# Antibody variants against ribosomal protein uS8

The target was bacterial small ribosomal subunit protein uS8.

Target sequence: MENSIIDLVIRIKNGYMAKKEIIESPHSKYKEAILKKLMNLKFIESYSVKGKIKKNIIINLSYEEGNPAITDVKIFSKPGMRLYISYKNLKPVLSGFGYSVLSTSKGIMTDREAKKAKLGGELLFSFW

Starting antibody Fv, numbered sequentially along each chain: VH: EVTLKESGPALVKPTQTLTLTCTFSGFSLSKSDVLAGWIRQPPGKALEWLANILSSPKKAYNPSLKNRLTISKDTSKNQVVLTMTNMDPVDTATYYCARHTESGALVWGQGTMVTVSS VL: DIQMTQSPSSLSASVGDRVTITCLASEDISDALAWYQQKPGKAPKLLIYAADKLESGVPSRFSGSGSGTDYTLTISSLQPEDFATYYCQQGLDPRTTFGGGTKVEIK

Co-folded model of the target and the binder:
Amino acid sequence: MENSIIDLVIRIKNGYMAKKEIIESPHSKYKEAILKKLMNLKFIESYSVKGKIKKNIIINLSYEEGNPAITDVKIFSKPGMRLYISYKNLKPVLSGFGYSVLSTSKGIMTDREAKKAKLGGELLFSFW
Amino acid sequence: EVTLKESGPALVKPTQTLTLTCTFSGFSLSKSDVLAGWIRQPPGKALEWLANILSSPKKAYNPSLKNRLTISKDTSKNQVVLTMTNMDPVDTATYYCARHTESGALVWGQGTMVTVSS
Amino acid sequence: DIQMTQSPSSLSASVGDRVTITCLASEDISDALAWYQQKPGKAPKLLIYAADKLESGVPSRFSGSGSGTDYTLTISSLQPEDFATYYCQQGLDPRTTFGGGTKVEIK
């Protein structure tokens, strides 16, 4: 997982810990793919792209009764230590209350999507 | 050693609300994300899952009972609480507290028998 | 919900018999399957987790197998203490579901 993606994941964690409503990250399409998965699973409220030349992603964090939608994250793949995993070795996160995010030949997937598609890939991070 | 113990009334009258408490020992709910839940078993019948809780926004309920169930954590008391409204004699069962392991398997409490009768 | 269909619902067997119990999931549960033994008046006892992993202290005559949607519990040589009800359970989805149980009775 690239350093810029690690930075995104850490910004999301820190934003929730600080109880922020909005955080920002420099734009990339790879980050959008990750954020789309988080949004569809309701772990962030929304995201949007702002700017023309130096684009930023504006991320609206999600809370219920003051409680963050993401409690914690665990990073697996790093630039010098990339972690690849077969779909057969994927394990559920907290009996399905959390998810792992993978980069596969067919794009960014959750552990459940990758398992159903029988695709392995780079195990990026887990969150819950 | 982490243990779970159920507590609550042994007898409940029809239409009353049941409140069951699961107390954790050897573990702090405030310091860890522990997935816990409740399962019941009517006498001589199969296990029936009721609810799971990870955190306040992360709950799941048995769809056939969700309008009657509320699950919560009280981390200050190290407890998980289940409330079930409008009790009926068919709800007579042993109620188990459980926590999930990393594999998704369950570690069970001893269970508490709840009889619903007039 | 992931439905768990367990079969048979009951069986009669003699000491020394090989017993197999099956559990079918309505969708791929990725080996997130546990087996429990329950005796009357007792809480369920974990036998097998992660489809094929034997829980510590459980006799080696118990084994689990299968993948995807199809899972099997096998007791290689039934013992007197094995007459009980057995349940499967999926741990993939937050809405925990159990099989209907299999009562193993003495013949």
């Amino acid at each position: 997982m690239e350093n810029s993606i690690i930075d995104l994941v850490i910004r999301i964690k820190n934003g929730y810990m600080a109880k922020k409503e909005i955080i920002e990250s420099p734009h990339s399409k790879y980050k959008e793919a990750i954020l789309k998965k988080l949004m569809n699973l309701k772990f962030i409220e929304s995201y949007s792209v702002k700017g023309k030349i130096k684009k930023n992603i504006i991320i609206n964090l999600s809370y219920e009764e003051g409680n963050p939608a993401i409690t914690d994250v665990k990073i697996f793949s790093k630039p010098g230590m990339r972690l690849y995993i077969s779909y057969k070795n994927l394990k559920p996160v907290l009996s399905g209350f959390g998810y792992s995010v993978l980069s596969t030949s067919k794009g960014i997937m959750t552990d459940r999507e990758a398992k159903k598609a029988k695709l392995g890939g780079e195990l990026l991070f887990s969150f819950w | 050693e982490v243990t779970l113990k159920e507590s609550g009334p042994a007898l409940v009258k029809p239409t009353q609300t049941l409140t069951l408490t699961c107390t954790f020992s050897g573990f702090s709910l405030s310091k860890s994300d522990v997935l816990a839940g409740w399962i019941r078993q009517p006498p001589g019948k199969a296990l029936e899952w009721l609810a799971n809780i990870l955190s306040s926004p992360k709950k799941a309920y048995n769809p056939s009972l969700k309008n009657r169930l509320t699950i919560s954590k009280d981390t200050s008391k190290n407890q998980v609480v289940l409330t079930m409204t409008n009790m009926d004699p068919v709800d007579t069962a042993t109620y188990y507290c459980a926590r999930h392991t990393e594999s998704g398997a369950l570690v069970w409490g001893q269970g508490t028998m709840v009889t619903v009768s007039s | 919900d992931i439905q768990m269909t367990q079969s048979p619902s009951s069986l009669s067997a003699s000491v020394g018999d090989r017993v197999t119990i099956t559990c079918l999931a309505s969708e791929d549960i990725s080996d997130a399957l546990a087996w429990y033994q329950q005796k009357p008046g007792k809480a369920p006892k974990l036998l097998i987790y992660a489809a094929d992993k034997l829980e510590s202290g459980v006799p080696s005559r118990f084994s689990g197998s299968g993948s995807g949607t199809d899972y099997t519990l096998t007791i290689s040589s039934l013992q007197p203490e094995d007459f009980a009800t057995y349940y499967c359970q999926q741990g993939l989805d937050p809405r925990t579901t159990f099989g209907g149980g299999t009562k193993v009775e003495i013949k």

All structures and binding outcomes here were computed predictions, with no measurements behind them.

Design 1. Mutating heavy-chain aspartate 33 to lysine had an essentially neutral predicted effect. The aspartate had hydrogen-bonded to target Trp128 and packed against it, whereas the lysine only grazed target Thr71 and Leu94. Heavy-chain Lys58 gained a hydrogen bond to the backbone of target Ala69, perhaps offsetting the losses here and in CDR-H2. The starting sequence remained the working design.

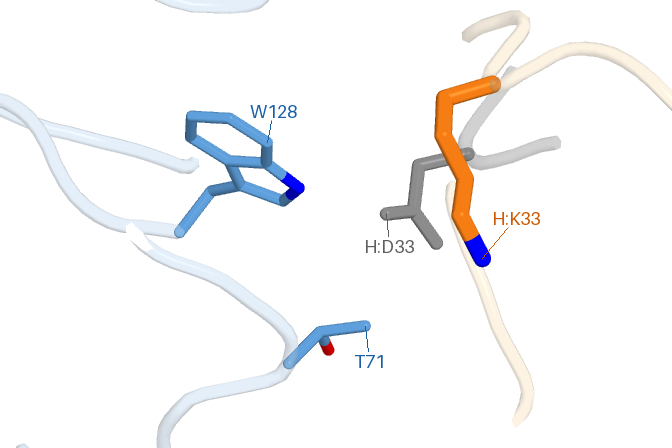
Heavy-chain aspartate 33 to lysine near target Thr71 and Trp128, with the old side chain gray, the new one orange and target residues blue. Each close-up shows one of several predicted models, with close polar atoms joined by dashes; the text follows the consensus of the predictions, so the two can differ.

Design 2. Heavy-chain leucine 35 to tyrosine, together with heavy-chain histidine 100 to isoleucine, had a strongly negative predicted effect. The leucine had rested against target Ser95 and Phe97, and the histidine had hydrogen-bonded to that serine. The variant could not be placed reliably, so crowding by tyrosine and loss of the polar bond were only possible explanations.

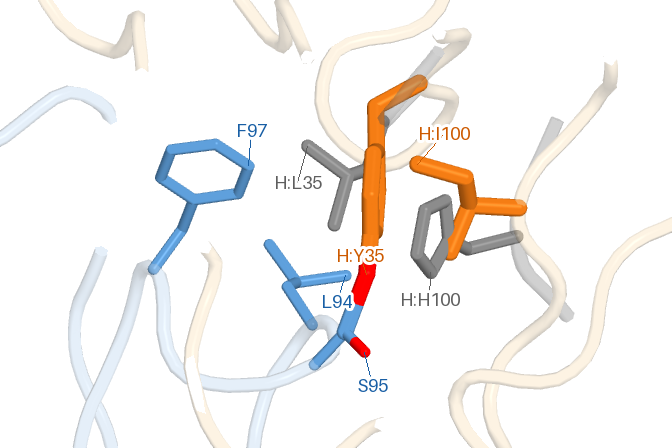
Heavy-chain leucine 35 to tyrosine and histidine 100 to isoleucine, with target Leu94, Ser95 and Phe97.

Design 3. For heavy-chain lysine 58 to tryptophan plus heavy-chain glycine 104 to asparagine, the prediction was negative. The lysine had lain against target Phe43 and Phe97, while the glycine just reached target Ser95. Either larger residue might have been hard to accommodate, but no dependable model of the complex emerged.

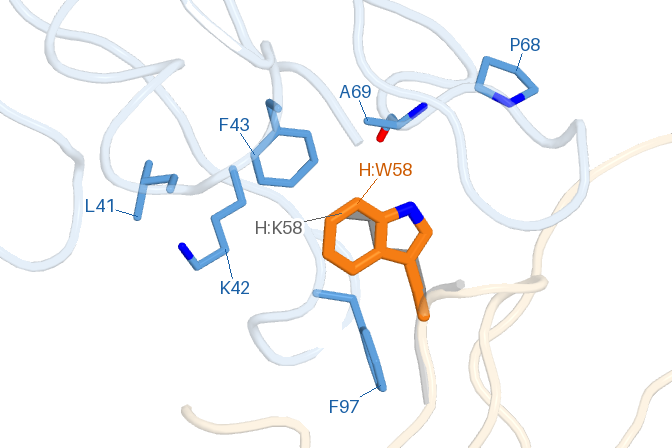
Heavy-chain lysine 58 to tryptophan, overlaid on the earlier design's pose, near target Phe43, Ala69 and Phe97.

Design 4. The predicted effect of light-chain proline 94 to alanine was negative. The proline had packed against target Gly96 and Phe97. Alanine offers less surface and less backbone restraint, and either could have mattered, although the variant's placement was uncertain.

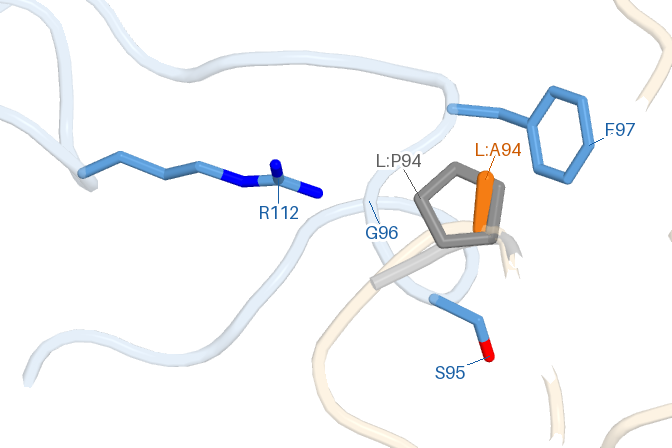
Light-chain proline 94 to alanine, with target Ser95, Gly96, Phe97 and Arg112.

Design 5. Changing light-chain serine 30 to glutamine had a strongly positive predicted effect. Glutamine kept serine's contact with target Lys115 and also reached target Arg112, packing against it and hydrogen-bonding to its backbone. The longer polar side chain probably helped secure this helix. Hydrogen bonds also formed from the light-chain Leu92 backbone to target Arg112 and from heavy-chain Lys58 to the target Ala69 backbone, though some other CDR-H2 contacts lapsed. This became the working design.

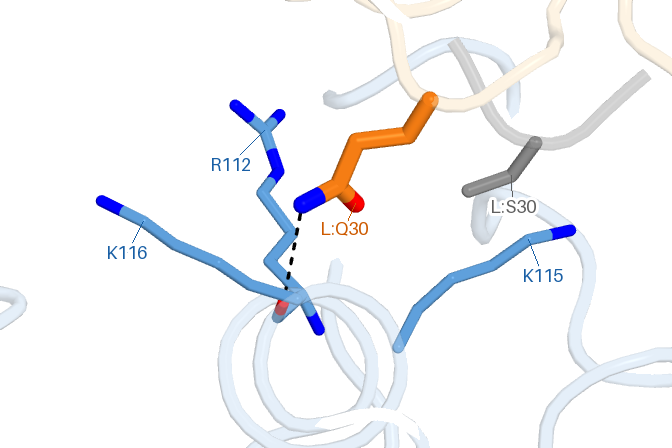
Light-chain serine 30 to glutamine, with target Arg112, Lys115 and Lys116.

Design 6. Light-chain glycine 91 to proline came out negative in the prediction. Glycine had only brushed target Pro92 and Ser95, whereas the proline backbone hydrogen-bonded to that serine, and heavy-chain Leu54 regained contact with target Phe97. These gains did not explain the outcome; proline may have strained the loop.

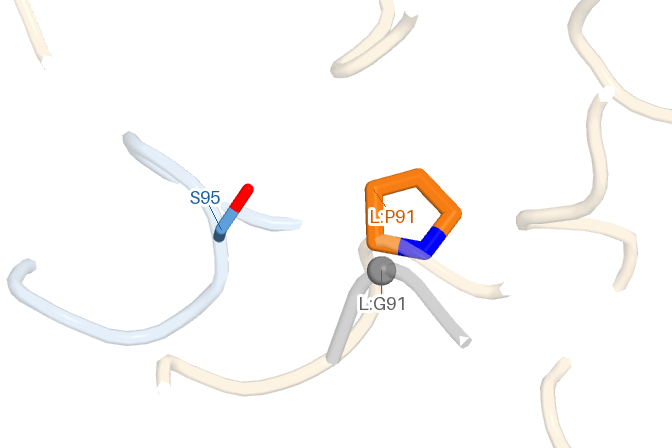
Light-chain glycine 91 to proline beside target Ser95.

Design 7. Pairing heavy-chain aspartate 33 to phenylalanine with heavy-chain glycine 104 to aspartate gave a large negative predicted effect. Phenylalanine removed a charge close to target Asp72, but its side chain could not replace the hydrogen bond to target Trp128. The new aspartate may have put a poorly solvated charge near target Ser95. No reliable complex was obtained, and neither mutation could be singled out.

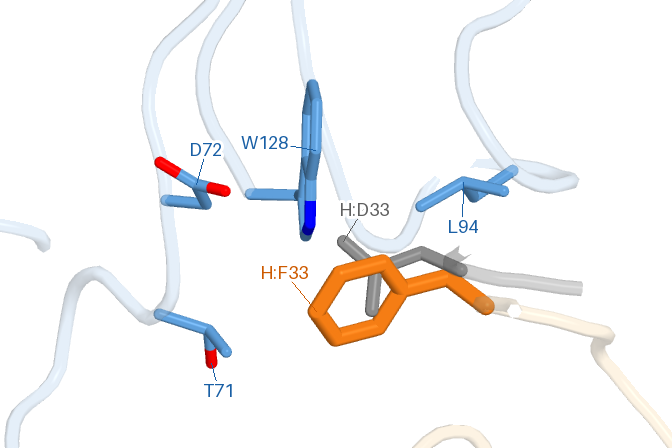
Heavy-chain aspartate 33 to phenylalanine, with target Thr71, Asp72, Leu94 and Trp128.

Design 8. With heavy-chain lysine 58 to arginine, the predicted effect was negative. Arginine kept the packing against target Phe97 and added target Phe43, but exchanged a hydrogen bond to the target backbone at Ala69 for one at Phe97. The trade may have been unfavorable in this setting, though the contacts gave no clear reason.

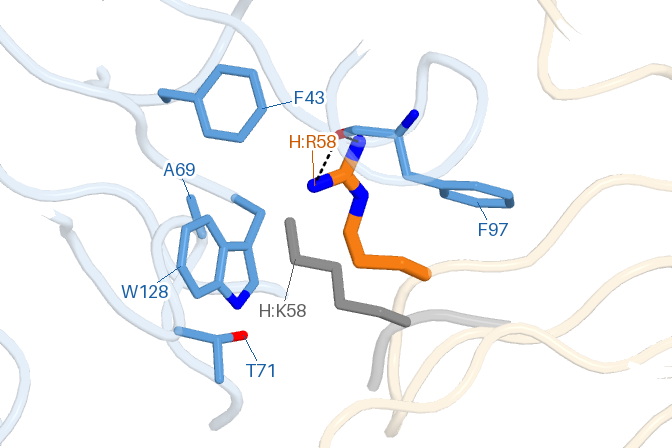
Heavy-chain lysine 58 to arginine, with target Phe43, Ala69 and Phe97.

Design 9. Mutating heavy-chain glutamate 102 to histidine was strongly negative in the prediction. Glutamate had packed against target Lys91 and formed a salt bridge with it, while histidine scarcely reached it. Losing that charge pair was the likeliest cause, although light-chain Leu92 also lost its packing against target Pro92.

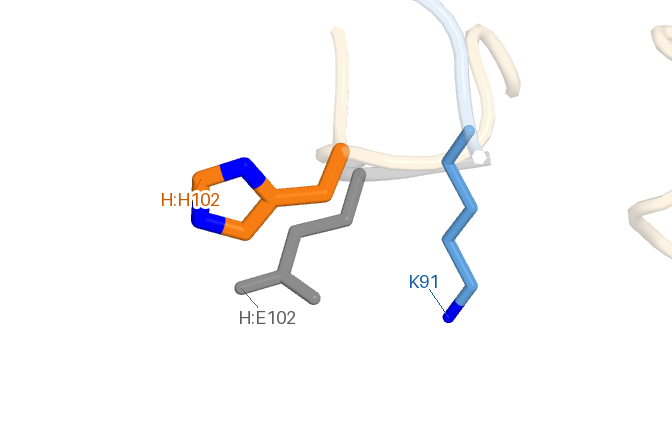
Heavy-chain glutamate 102 to histidine beside target Lys91.

Design 10. Light-chain leucine 92 to tyrosine had a positive predicted effect. Both residues packed against target Arg112 and hydrogen-bonded to it through their backbone, and tyrosine gave up the contact with target Pro92. The contacts alone did not account for the gain, but an aromatic ring can pair favorably with arginine's flat, charged group. The tyrosine joined light-chain Gln30 in the working design.

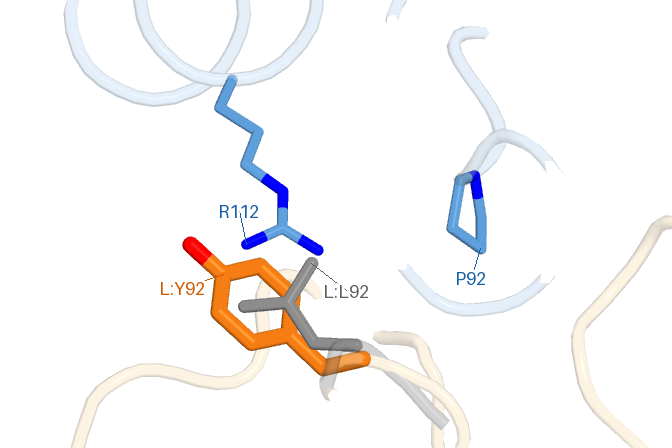
Light-chain leucine 92 to tyrosine, with target Pro92 and Arg112.

Design 11. When heavy-chain leucine 35 to serine was combined with heavy-chain leucine 54 to histidine, the predicted effect was sharply negative. Both leucines had contacted target Leu94 and Phe97, and heavy-chain Leu54 also met target Trp128. More polar replacements probably suited this hydrophobic patch poorly, though the variant had no trustworthy placement and the two effects could not be separated.

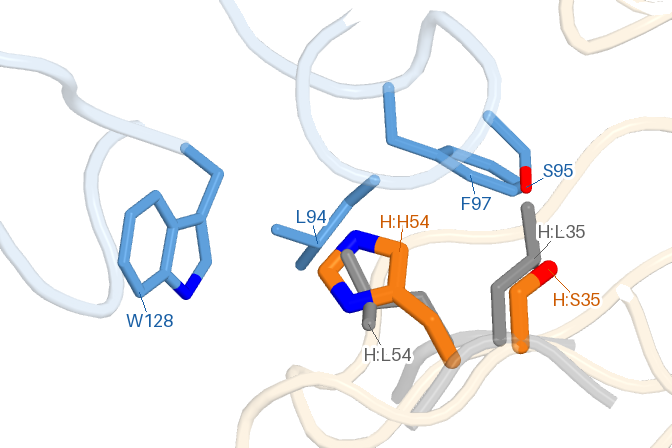
Heavy-chain leucine 54 to histidine and leucine 35 to serine, with target Leu94, Phe97 and Trp128.

Design 12. The prediction for light-chain tyrosine 92 to glutamate was strongly negative. Glutamate formed a salt bridge with target Lys115 but abandoned tyrosine's contacts with target Arg112. Light-chain Asp31 lost its own bridge to that lysine, light-chain Gln30 lost its bond to the arginine's backbone, and heavy-chain Leu35 came away from target Leu94. The new charge pair apparently displaced an existing one while costing useful packing.

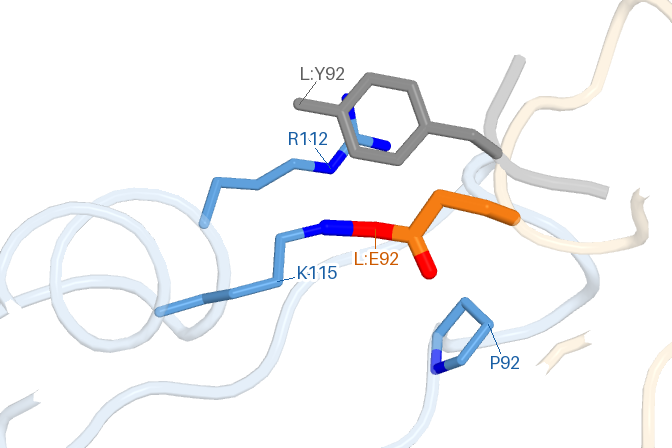
Light-chain tyrosine 92 to glutamate, with target Pro92, Arg112 and Lys115.

Design 13. Heavy-chain serine 55 to threonine and heavy-chain alanine 60 to glycine together had a large negative predicted effect. Before and after, these positions only skimmed target Thr71 and Phe97, respectively, so their own contacts explained little. Heavy-chain Asp33 lost its packing against target Trp128, and light-chain Asp31 its salt bridge to target Lys115, suggesting an indirect effect through the shape of CDR-H2.

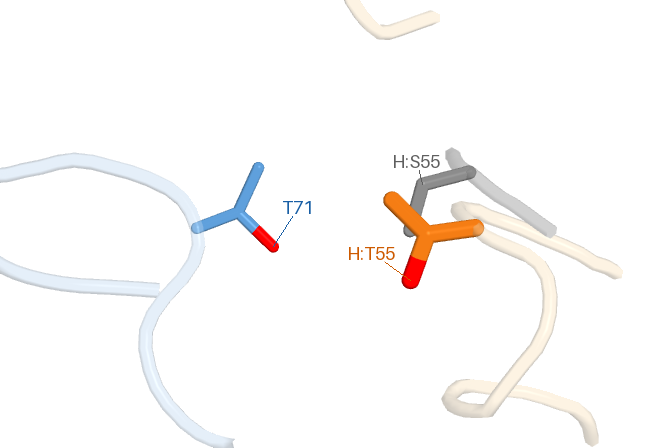
Heavy-chain serine 55 to threonine beside target Thr71.

Design 14. Combining heavy-chain leucine 35 to proline with heavy-chain lysine 58 to arginine gave a positive predicted effect. Proline stayed against target Leu94 and Phe97 but left Ser95, against which heavy-chain His100 now packed. Arginine lay against target Phe43 and Phe97 and hydrogen-bonded to the target backbone at Lys42 instead of Ala69. Heavy-chain Asn52 and Ser56 gained packing, while light-chain Gln30 and Asp31 lost polar contacts. Since arginine alone had been unfavorable in design 8, its value may have depended on its surroundings; proline was never tried alone. Both mutations entered the working design.

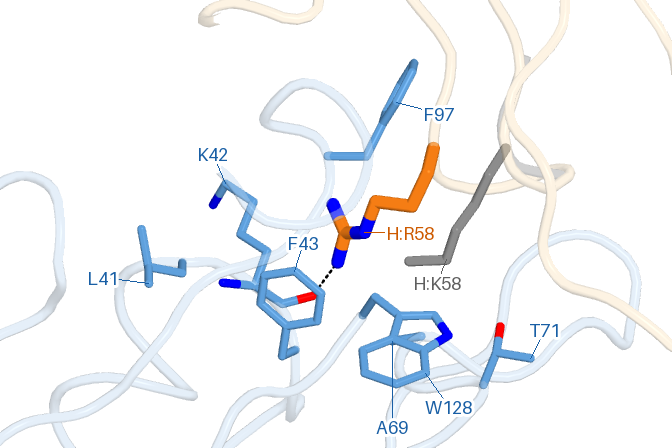
Heavy-chain lysine 58 to arginine, with target Lys42, Phe43, Ala69 and Phe97.

Design 15. For light-chain alanine 32 to valine, the predicted effect was strongly negative. Both side chains sat against target Pro92, but neighboring light-chain Asp31 lost its salt bridge to target Lys91. The branched valine may have pushed the loop out of position.

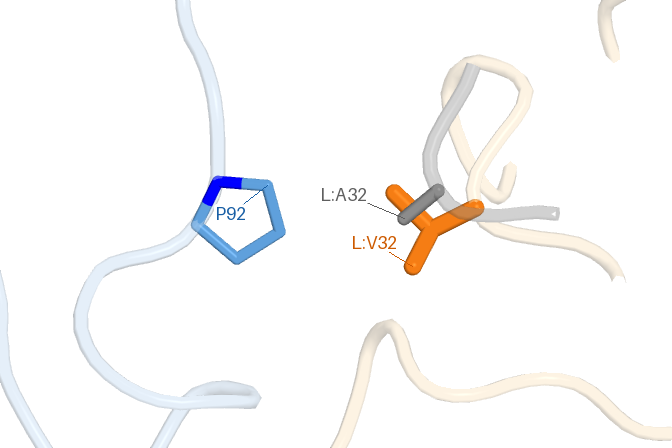
Light-chain alanine 32 to valine beside target Pro92.

Design 16. Changing heavy-chain lysine 59 to serine produced a negative prediction. Neither residue did more than graze target Phe97. Next door, however, heavy-chain Arg58 stopped packing against that phenylalanine and traded its bond to the target Lys42 backbone for bonds to the backbones of Ala69 and Phe97. Heavy-chain Ser56 also lost packing against target Asn67, so the cost seemed to lie in a rearranged loop.

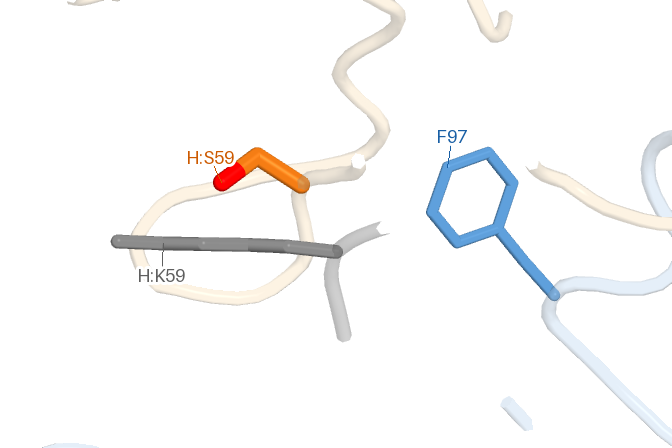
Heavy-chain lysine 59 to serine beside target Phe97.

Design 14 was the best overall, with predicted binding far better than that of the start. It carried heavy-chain Pro35 and Arg58 and light-chain Gln30 and Tyr92.

Final sequence: VH: EVTLKESGPALVKPTQTLTLTCTFSGFSLSKSDVPAGWIRQPPGKALEWLANILSSPRKAYNPSLKNRLTISKDTSKNQVVLTMTNMDPVDTATYYCARHTESGALVWGQGTMVTVSS VL: DIQMTQSPSSLSASVGDRVTITCLASEDIQDALAWYQQKPGKAPKLLIYAADKLESGVPSRFSGSGSGTDYTLTISSLQPEDFATYYCQQGYDPRTTFGGGTKVEIK

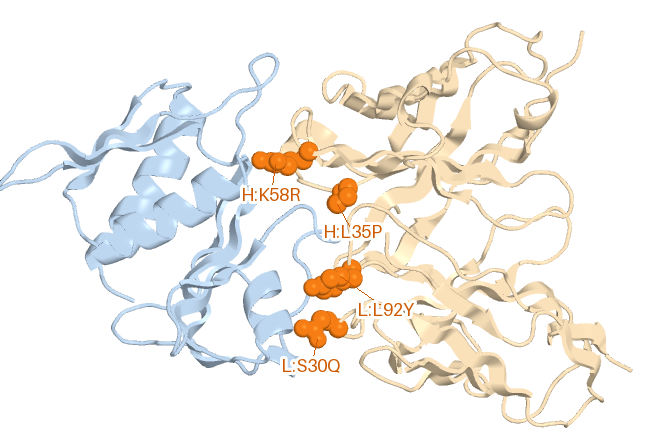
The final complex, with the target pale blue, the antibody pale orange and side chains that differ from the start as orange spheres.

The predictions favored nonpolar cover for target Leu94, Phe97 and Trp128, supplied by heavy-chain Pro35 and Leu54 and light-chain Pro94. Around this patch they favored hydrogen-bonding side chains: heavy-chain Asp33 at target Trp128, heavy-chain His100 at target Ser95 and, when paired with heavy-chain Pro35, heavy-chain Arg58 at the target Lys42 backbone. The target helix bearing Arg112 and Lys115 was best served by a long, neutral, polar residue at light-chain position 30 and an aromatic one at light-chain position 92. Target Lys91 appeared to want an acidic partner, heavy-chain Glu102 earlier and light-chain Asp31 in the final model.

The predictions argued against making the hydrophobic contacts polar, placing an acid at light-chain position 92, enlarging light-chain Ala32, or adding or removing proline in CDR-L3. They also favored leaving alone the CDR-H2 residues that scarcely met the target, probably because these held their neighbors in place.